# Minibinder variants against a bacterial Mrr-like N-terminal domain protein

The target is a bacterial restriction system protein containing an Mrr-like N-terminal domain.

Target sequence: MTIPDYQTFMLPFLRILGDEKEHTLKEIYEKLANLFELTDEEREELLPSGPIKYKNRISWAQTYLKKAGLLESAGRGKFYITQRGIDVLNEHPDKIDVNYLERYKEFQEFHGTDNSSSQNEDDYSLPRSIETNLSPEENLYKSYQDVRKGLI

Starting binder: NYLKEFVDAIESDDDDKIEYYADKLLDIAFNKKKRKKFFKKYGDEEIQEKILEYAKKNEDSDNYGIAYALFIALQRALNQ

Modelled complex:
């Protein structure tokens, strides 16, 4: 019914790459939209910031899988699963999410800018919690709109 | 600076450079200590408009989400 959050797309995304062939994001958009049975309305739904919601969320799932080393670019908008990604599929996880990806040092270096106490100022996290199910772009937009509305 | 290099890569349709500089800018955008200063120093409305236009025309690109995040980061920095 609702469009899945970006973390929900991660495991199905990686499974499509399990054939070890090169894929494009256009192919992945269609396959995941079909898998989750997105309606025509859901496929057209926009985020407040302007992008198509389901495509934005799938694009972020791809970015995070890439930062974790589970997929790799082949150039020209093509990408494929890495050996690390194959190993993940062979473990048959119930889900892949940010917590799962934190096991990889490359991902920790990308996402773990919040893990250092000396670098992690709470100014980024206003008194209101940032939604953990929102993509990075959705969180950035929501945080910006809260500041402009004077909520802080 | 990475913002100019990214825009130059977009305008030359150099996919390898587009991917490289999008990745570098993503790391800066996720670093809350560097983000505001960097985008305020090197960003302007022309760069912002070019990035948004790229994002709108390239919804099938690996950089779709990143480009919109860069647009928002610039919007925040330039409106402050």

All structures and binding effects described here are computed, not measured.

## 1. D27Q+F30W

In the starting binder, the first parent, D27 forms a salt bridge with target K67, and F30 rests against target W60, F110 and P136. The predicted binding outlook for D27Q+F30W is strongly negative. Q27 finds no lasting partner, and W30 keeps only P136. Lost charge pairing, a poorly fitting larger ring, or both may be responsible.

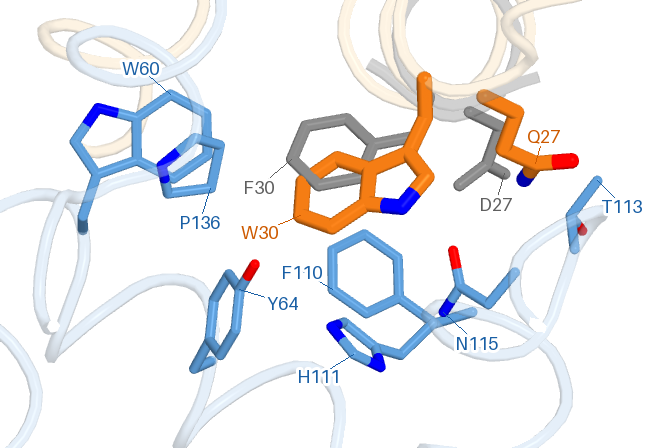
D27Q+F30W near target W60, F110 and P136, with old side chains gray, new ones orange and target residues blue. Throughout, dashed lines are the polar contacts of just the one model drawn; the discussion ignores those that don't recur across predictions.

## 2. Y64H

Binder Y64 lies against target P51, K55 and N56 and hydrogen-bonds to the backbone of I52. Against the parent, Y64H likely loses heavily on binding. Histidine only grazes the site, and binder G65 loses its backbone hydrogen bond to target S59. The smaller, more polar ring probably covers this surface poorly.

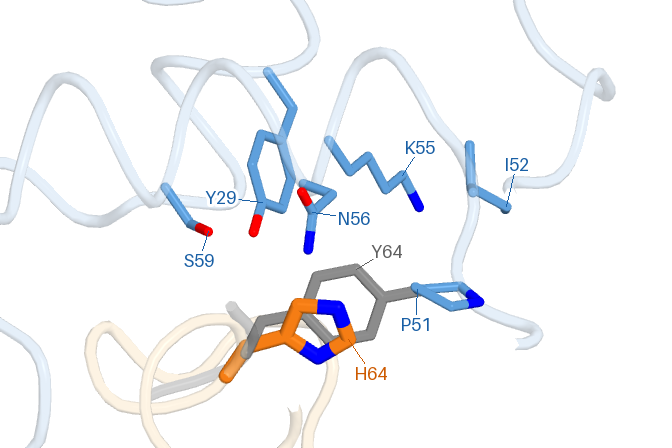
Y64H with target P51, I52, K55 and N56.

## 3. D23R+S61R

Binder D23 pairs with target K67, while S61, in a loop, brushes target L25, Y29 and S59. In the D23R+S61R variant, predicted recognition of the target is far poorer. No reliable binding arrangement emerges. Arginine at 23 could repel K67, but the two replacements cannot be separated.

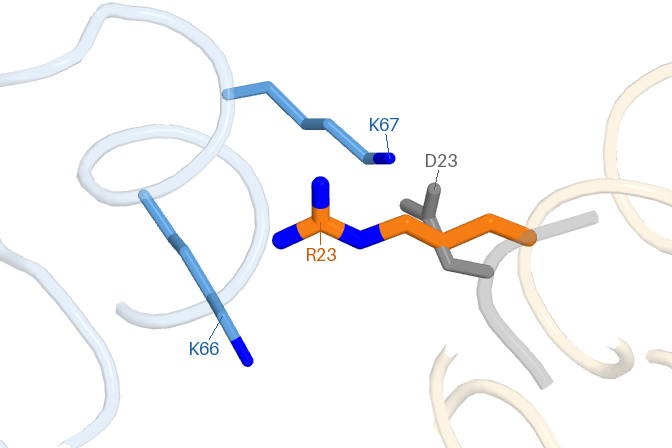
D23R with target K66 and K67.

## 4. D23R+D62T

The replacement of D23 recurs, now alongside that of D62, a loop residue hydrogen-bonded to target Q62. D23R+D62T brings a large predicted affinity loss, again without a dependable model of the complex. The shared charge reversal is a plausible cause, although it is never tested alone.

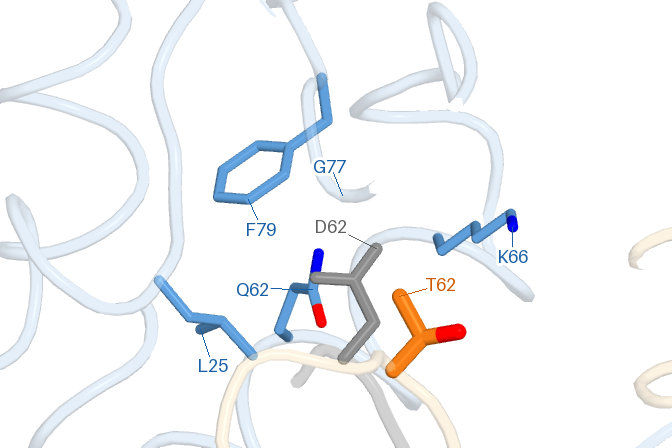
D62T with target Q62 and K66.

## 5. D16T+L26I

Binder D16 has no stable target contact, whereas L26, in the same helix, meets target W60 and F110. The D16T+L26I variant is predicted to underperform the parent in binding. T16 remains unengaged, and I26 keeps W60 but loses F110. Branching nearer the backbone may shorten its reach, though D16T could also contribute.

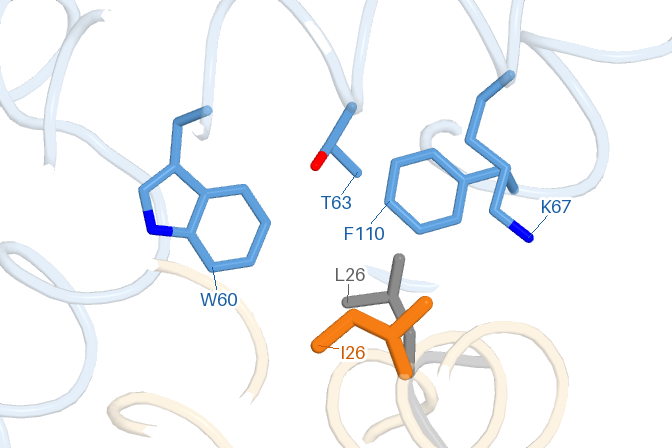
L26I with target W60 and F110.

## 6. Y68F

Binder Y68, in helix 5, covers target G50, P51 and E137. The computed binding outlook for Y68F is negative. Phenylalanine retains the same partners, so the contacts do not explain the cost of removing the hydroxyl.

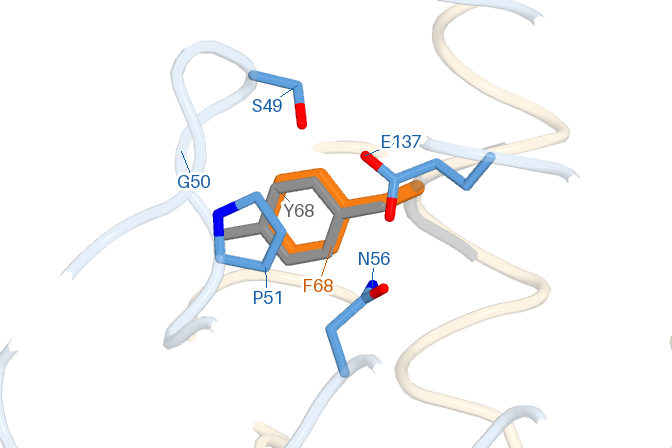
Y68F with target G50, P51 and E137.

## 7. A69L

The neighboring binder residue, A69, touches target W60 and E137. Against the parent, A69L likely wins on binding. Leucine keeps both partners and reaches target L140, which binder R76 releases. The longer side chain probably fills hydrophobic space that alanine leaves empty. This variant becomes the parent.

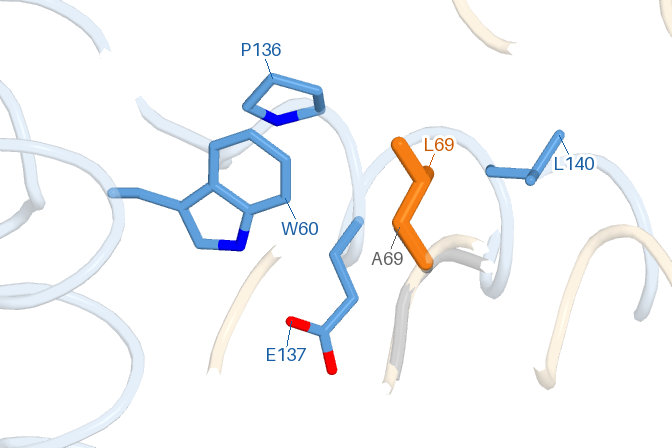
A69L with target W60, E137 and L140.

## 8. Y64F

Binder Y64 combines ring contacts at target P51, K55 and N56 with its hydrogen bond to I52. In the Y64F variant, modelled recognition of the target is poorer. The ring stays seated and adds target S59, but the hydrogen bond disappears, as does binder Y68's contact with target G50. The hydroxyl appears useful in this parent.

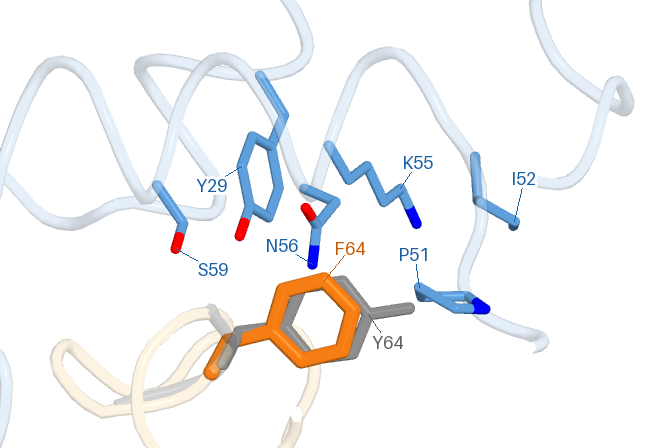
Y64F with target P51, I52 and S59.

## 9. F30M

In the current parent, binder F30 sits among target W60, Y64, F110, H111 and P136. F30M yields a predicted affinity gain. Methionine retains just F110 and P136, while binder L69 gains target P136 and R76 regains L140. A flexible chain may let neighbors settle better than a rigid ring does. F30M is carried forward.

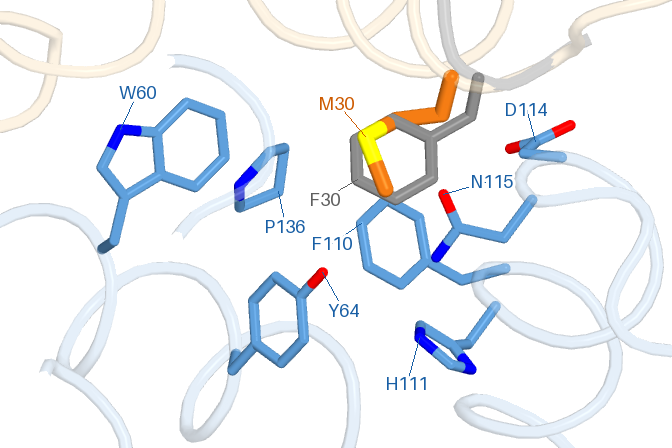
F30M with target W60, F110 and P136.

## 10. K33T

Binder K33, in helix 3, has no persistent partner on the target. The K33T variant's predicted binding parallels the parent's. Threonine is likewise unengaged, consistent with a peripheral position. The parent keeps K33.

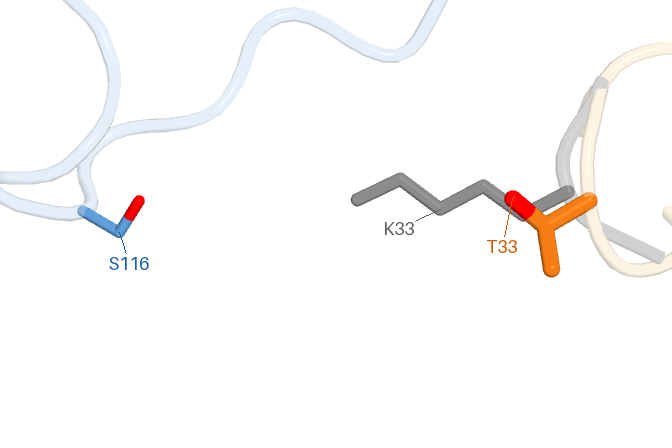
K33T near target S116.

## 11. Y64S

Serine takes the place of the binder ring that spans target P51, K55 and N56 and bonds to I52. The expected binding outlook for Y64S is negative. S64 makes no lasting contact, and binder G65, Y68 and I72 lose target S59, G50 and S49, respectively. A hydroxyl apparently cannot serve without the ring's bulk and reach.

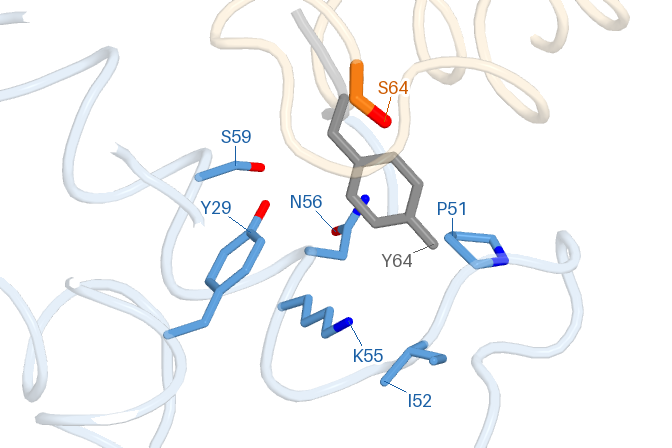
Y64S with target P51, I52, K55 and N56.

## 12. G65M+I66L

Binder G65 hydrogen-bonds through its backbone to target S59, and I66 skims target W60 and T63. Against the parent, G65M+I66L likely loses by a wide margin on binding. M65 meets S59, W60 and T63, but the hydrogen bond goes and L66 is unengaged. Binder L26 also loses W60, and Y68 loses target E137. Bulk at 65 may wedge the surfaces apart, though neither replacement is isolated.

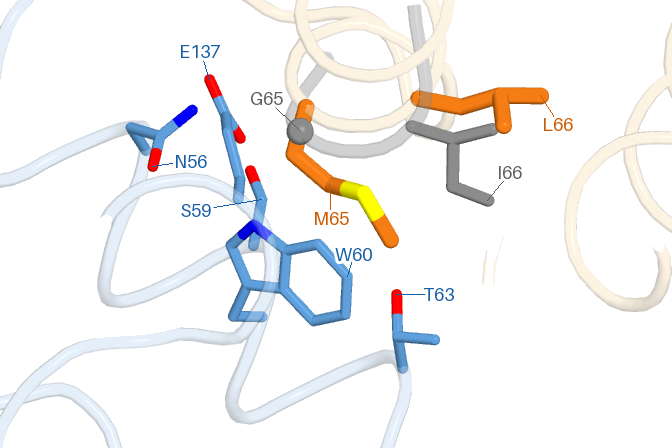
G65M+I66L with target S59, W60 and T63.

## 13. Y64F+R76V

Binder Y64 still bonds to target I52, while R76 lies along target L140 and Y144 and hydrogen-bonds to S143. In the Y64F+R76V variant, predicted recognition of the target is better. Both hydrogen bonds go, but F64 adds target S59, V76 keeps L140 and Y144, and binder Q80 gains a backbone hydrogen bond to Y144.

Compact valine may suit this hydrophobic patch. Y64F alone was unfavorable, but that test preceded F30M, and R76V is never tried separately, so the gain belongs to the pair. Both enter the parent.

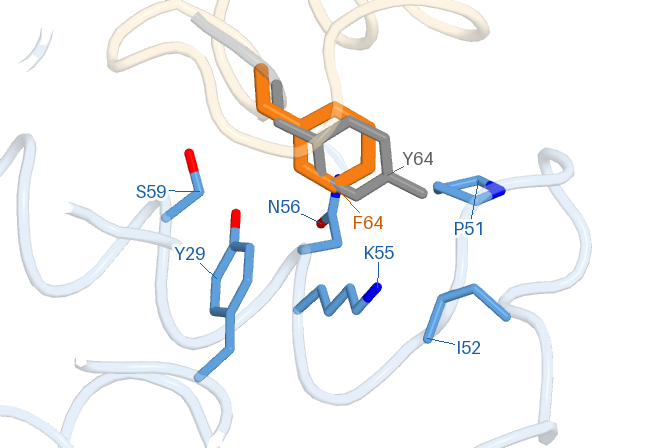
Y64F with target P51, K55, N56 and S59.

## 14. F64H+Y68L

Binder F64 contacts target P51, K55, N56 and S59, and Y68 contacts P51 and E137. F64H+Y68L produces a large predicted affinity loss. L68 keeps both partners, but H64 makes only glancing contact, and binder G65 loses its bond to S59. The resemblance to variant 2 implicates histidine without clearing Y68L.

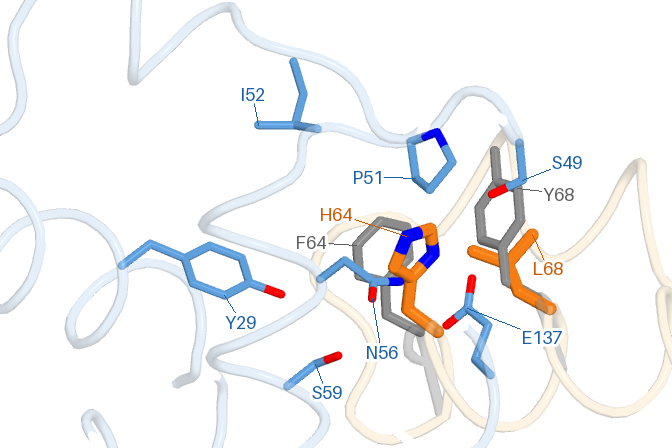
F64H+Y68L with target P51, N56, S59 and E137.

## 15. E59P

Binder E59, in a loop, forms a salt bridge with target K55 and a backbone hydrogen bond to target Y29. The E59P variant's modelled binding falls far below the parent's. The binder shifts, P59 only brushes target P51, and binder D60 and D62 lose their hold on target K26 and Q62. Proline removes the charge and restricts the backbone, probably disturbing the loop.

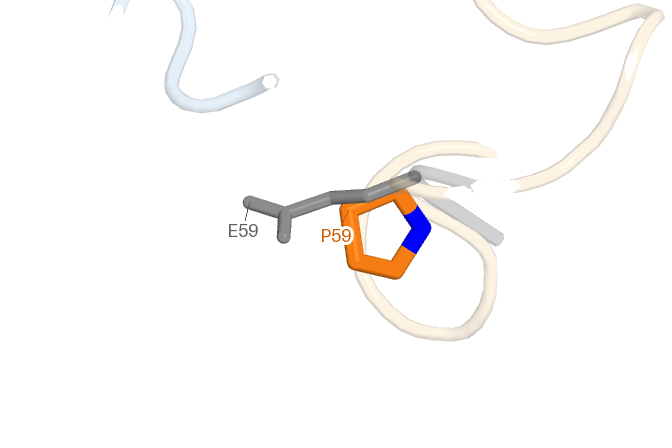
E59P, with the old binder superimposed on the new pose.

## 16. D27V

Binder D27 supplies one of the salt bridges to target K67. The predicted binding outlook for D27V is neutral. Valine hardly reaches K67, so this bridge seems dispensable, perhaps because binder D23 also pairs with that lysine. This casts suspicion on F30W in variant 1, though the parent differs. D27 stays.

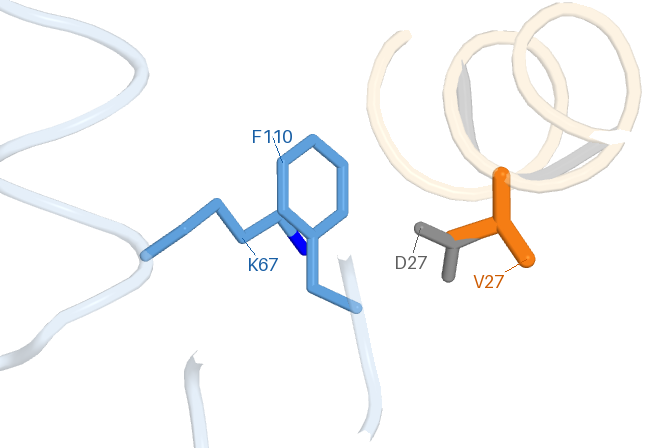
D27V with target K67 and F110.

## 17. E59H

Binder E59 engages target K55 by charge and target Y29 through its backbone. Against the parent, E59H likely loses on binding. Histidine preserves the backbone bond but not the salt bridge. Together with E59P, this suggests that the negative charge matters, and that proline's larger penalty reflects added backbone disruption.

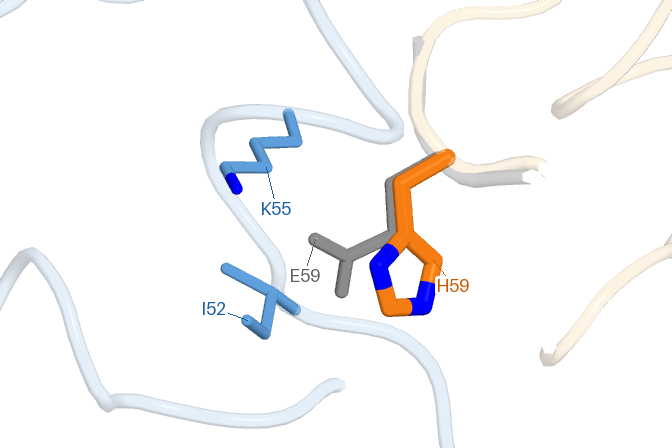
E59H with target I52 and K55.

## 18. L26E

Binder L26 nestles against the rings of target W60 and F110. In the L26E variant, computed recognition of the target is much poorer. Glutamate keeps F110 and gains a salt bridge to target K67, but loses W60. The new ion pair probably cannot repay the cost of placing a charge in a hydrophobic site.

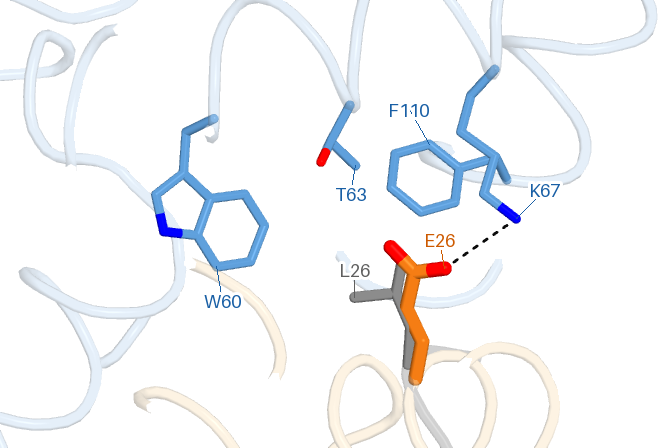
L26E with target W60, K67 and F110.

## 19. N79R

Near the binder's C-terminus, N79 hydrogen-bonds to target Y144. N79R gives roughly unchanged predicted affinity. Arginine makes only faint contact with Y144, suggesting that the bond contributes little. The parent keeps N79.

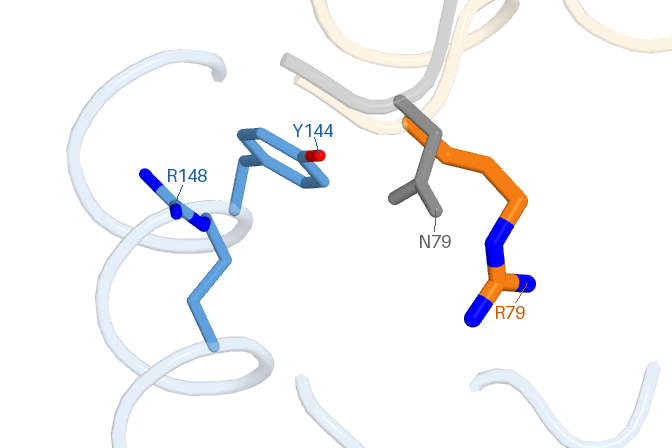
N79R with target Y144 and R148.

## The resulting design and what the target favors

The best design is variant 13, which carries F30M+Y64F+A69L+R76V. It is predicted to bind far better than the starting binder, with a confidently modelled interface.

Final binder: NYLKEFVDAIESDDDDKIEYYADKLLDIAMNKKKRKKFFKKYGDEEIQEKILEYAKKNEDSDNFGIAYLLFIALQVALNQ

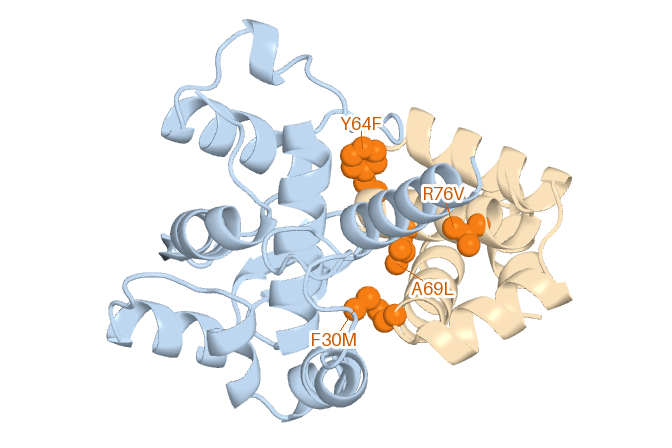
The final complex, with the target pale blue, the binder pale orange and side chains that differ from the start as orange spheres.

The predictions favor well-fitted hydrophobic side chains around target W60, F110, P136 and L140: leucine at binder positions 26 and 69, and flexible methionine at 30. Binder position 64 prefers a six-membered aromatic ring against target P51, K55 and N56. Tyrosine does better in the direct comparison, while phenylalanine succeeds alongside V76, which faces target L140 and Y144. Tyrosine is favored at binder 68, and glycine is the safer choice at 65, close to target S59.

Around this core, the predictions favor binder E59 opposite target K55 and, less certainly, D23 opposite target K67. Binder positions 27, 33 and 79 tolerate the replacements tried. The changes to avoid in the binder are a charge at 26, histidine or serine at 64, and proline or histidine at 59. Arginine at 23, tryptophan at 30 and bulk at 65 are also suspect, although each appears only in combination.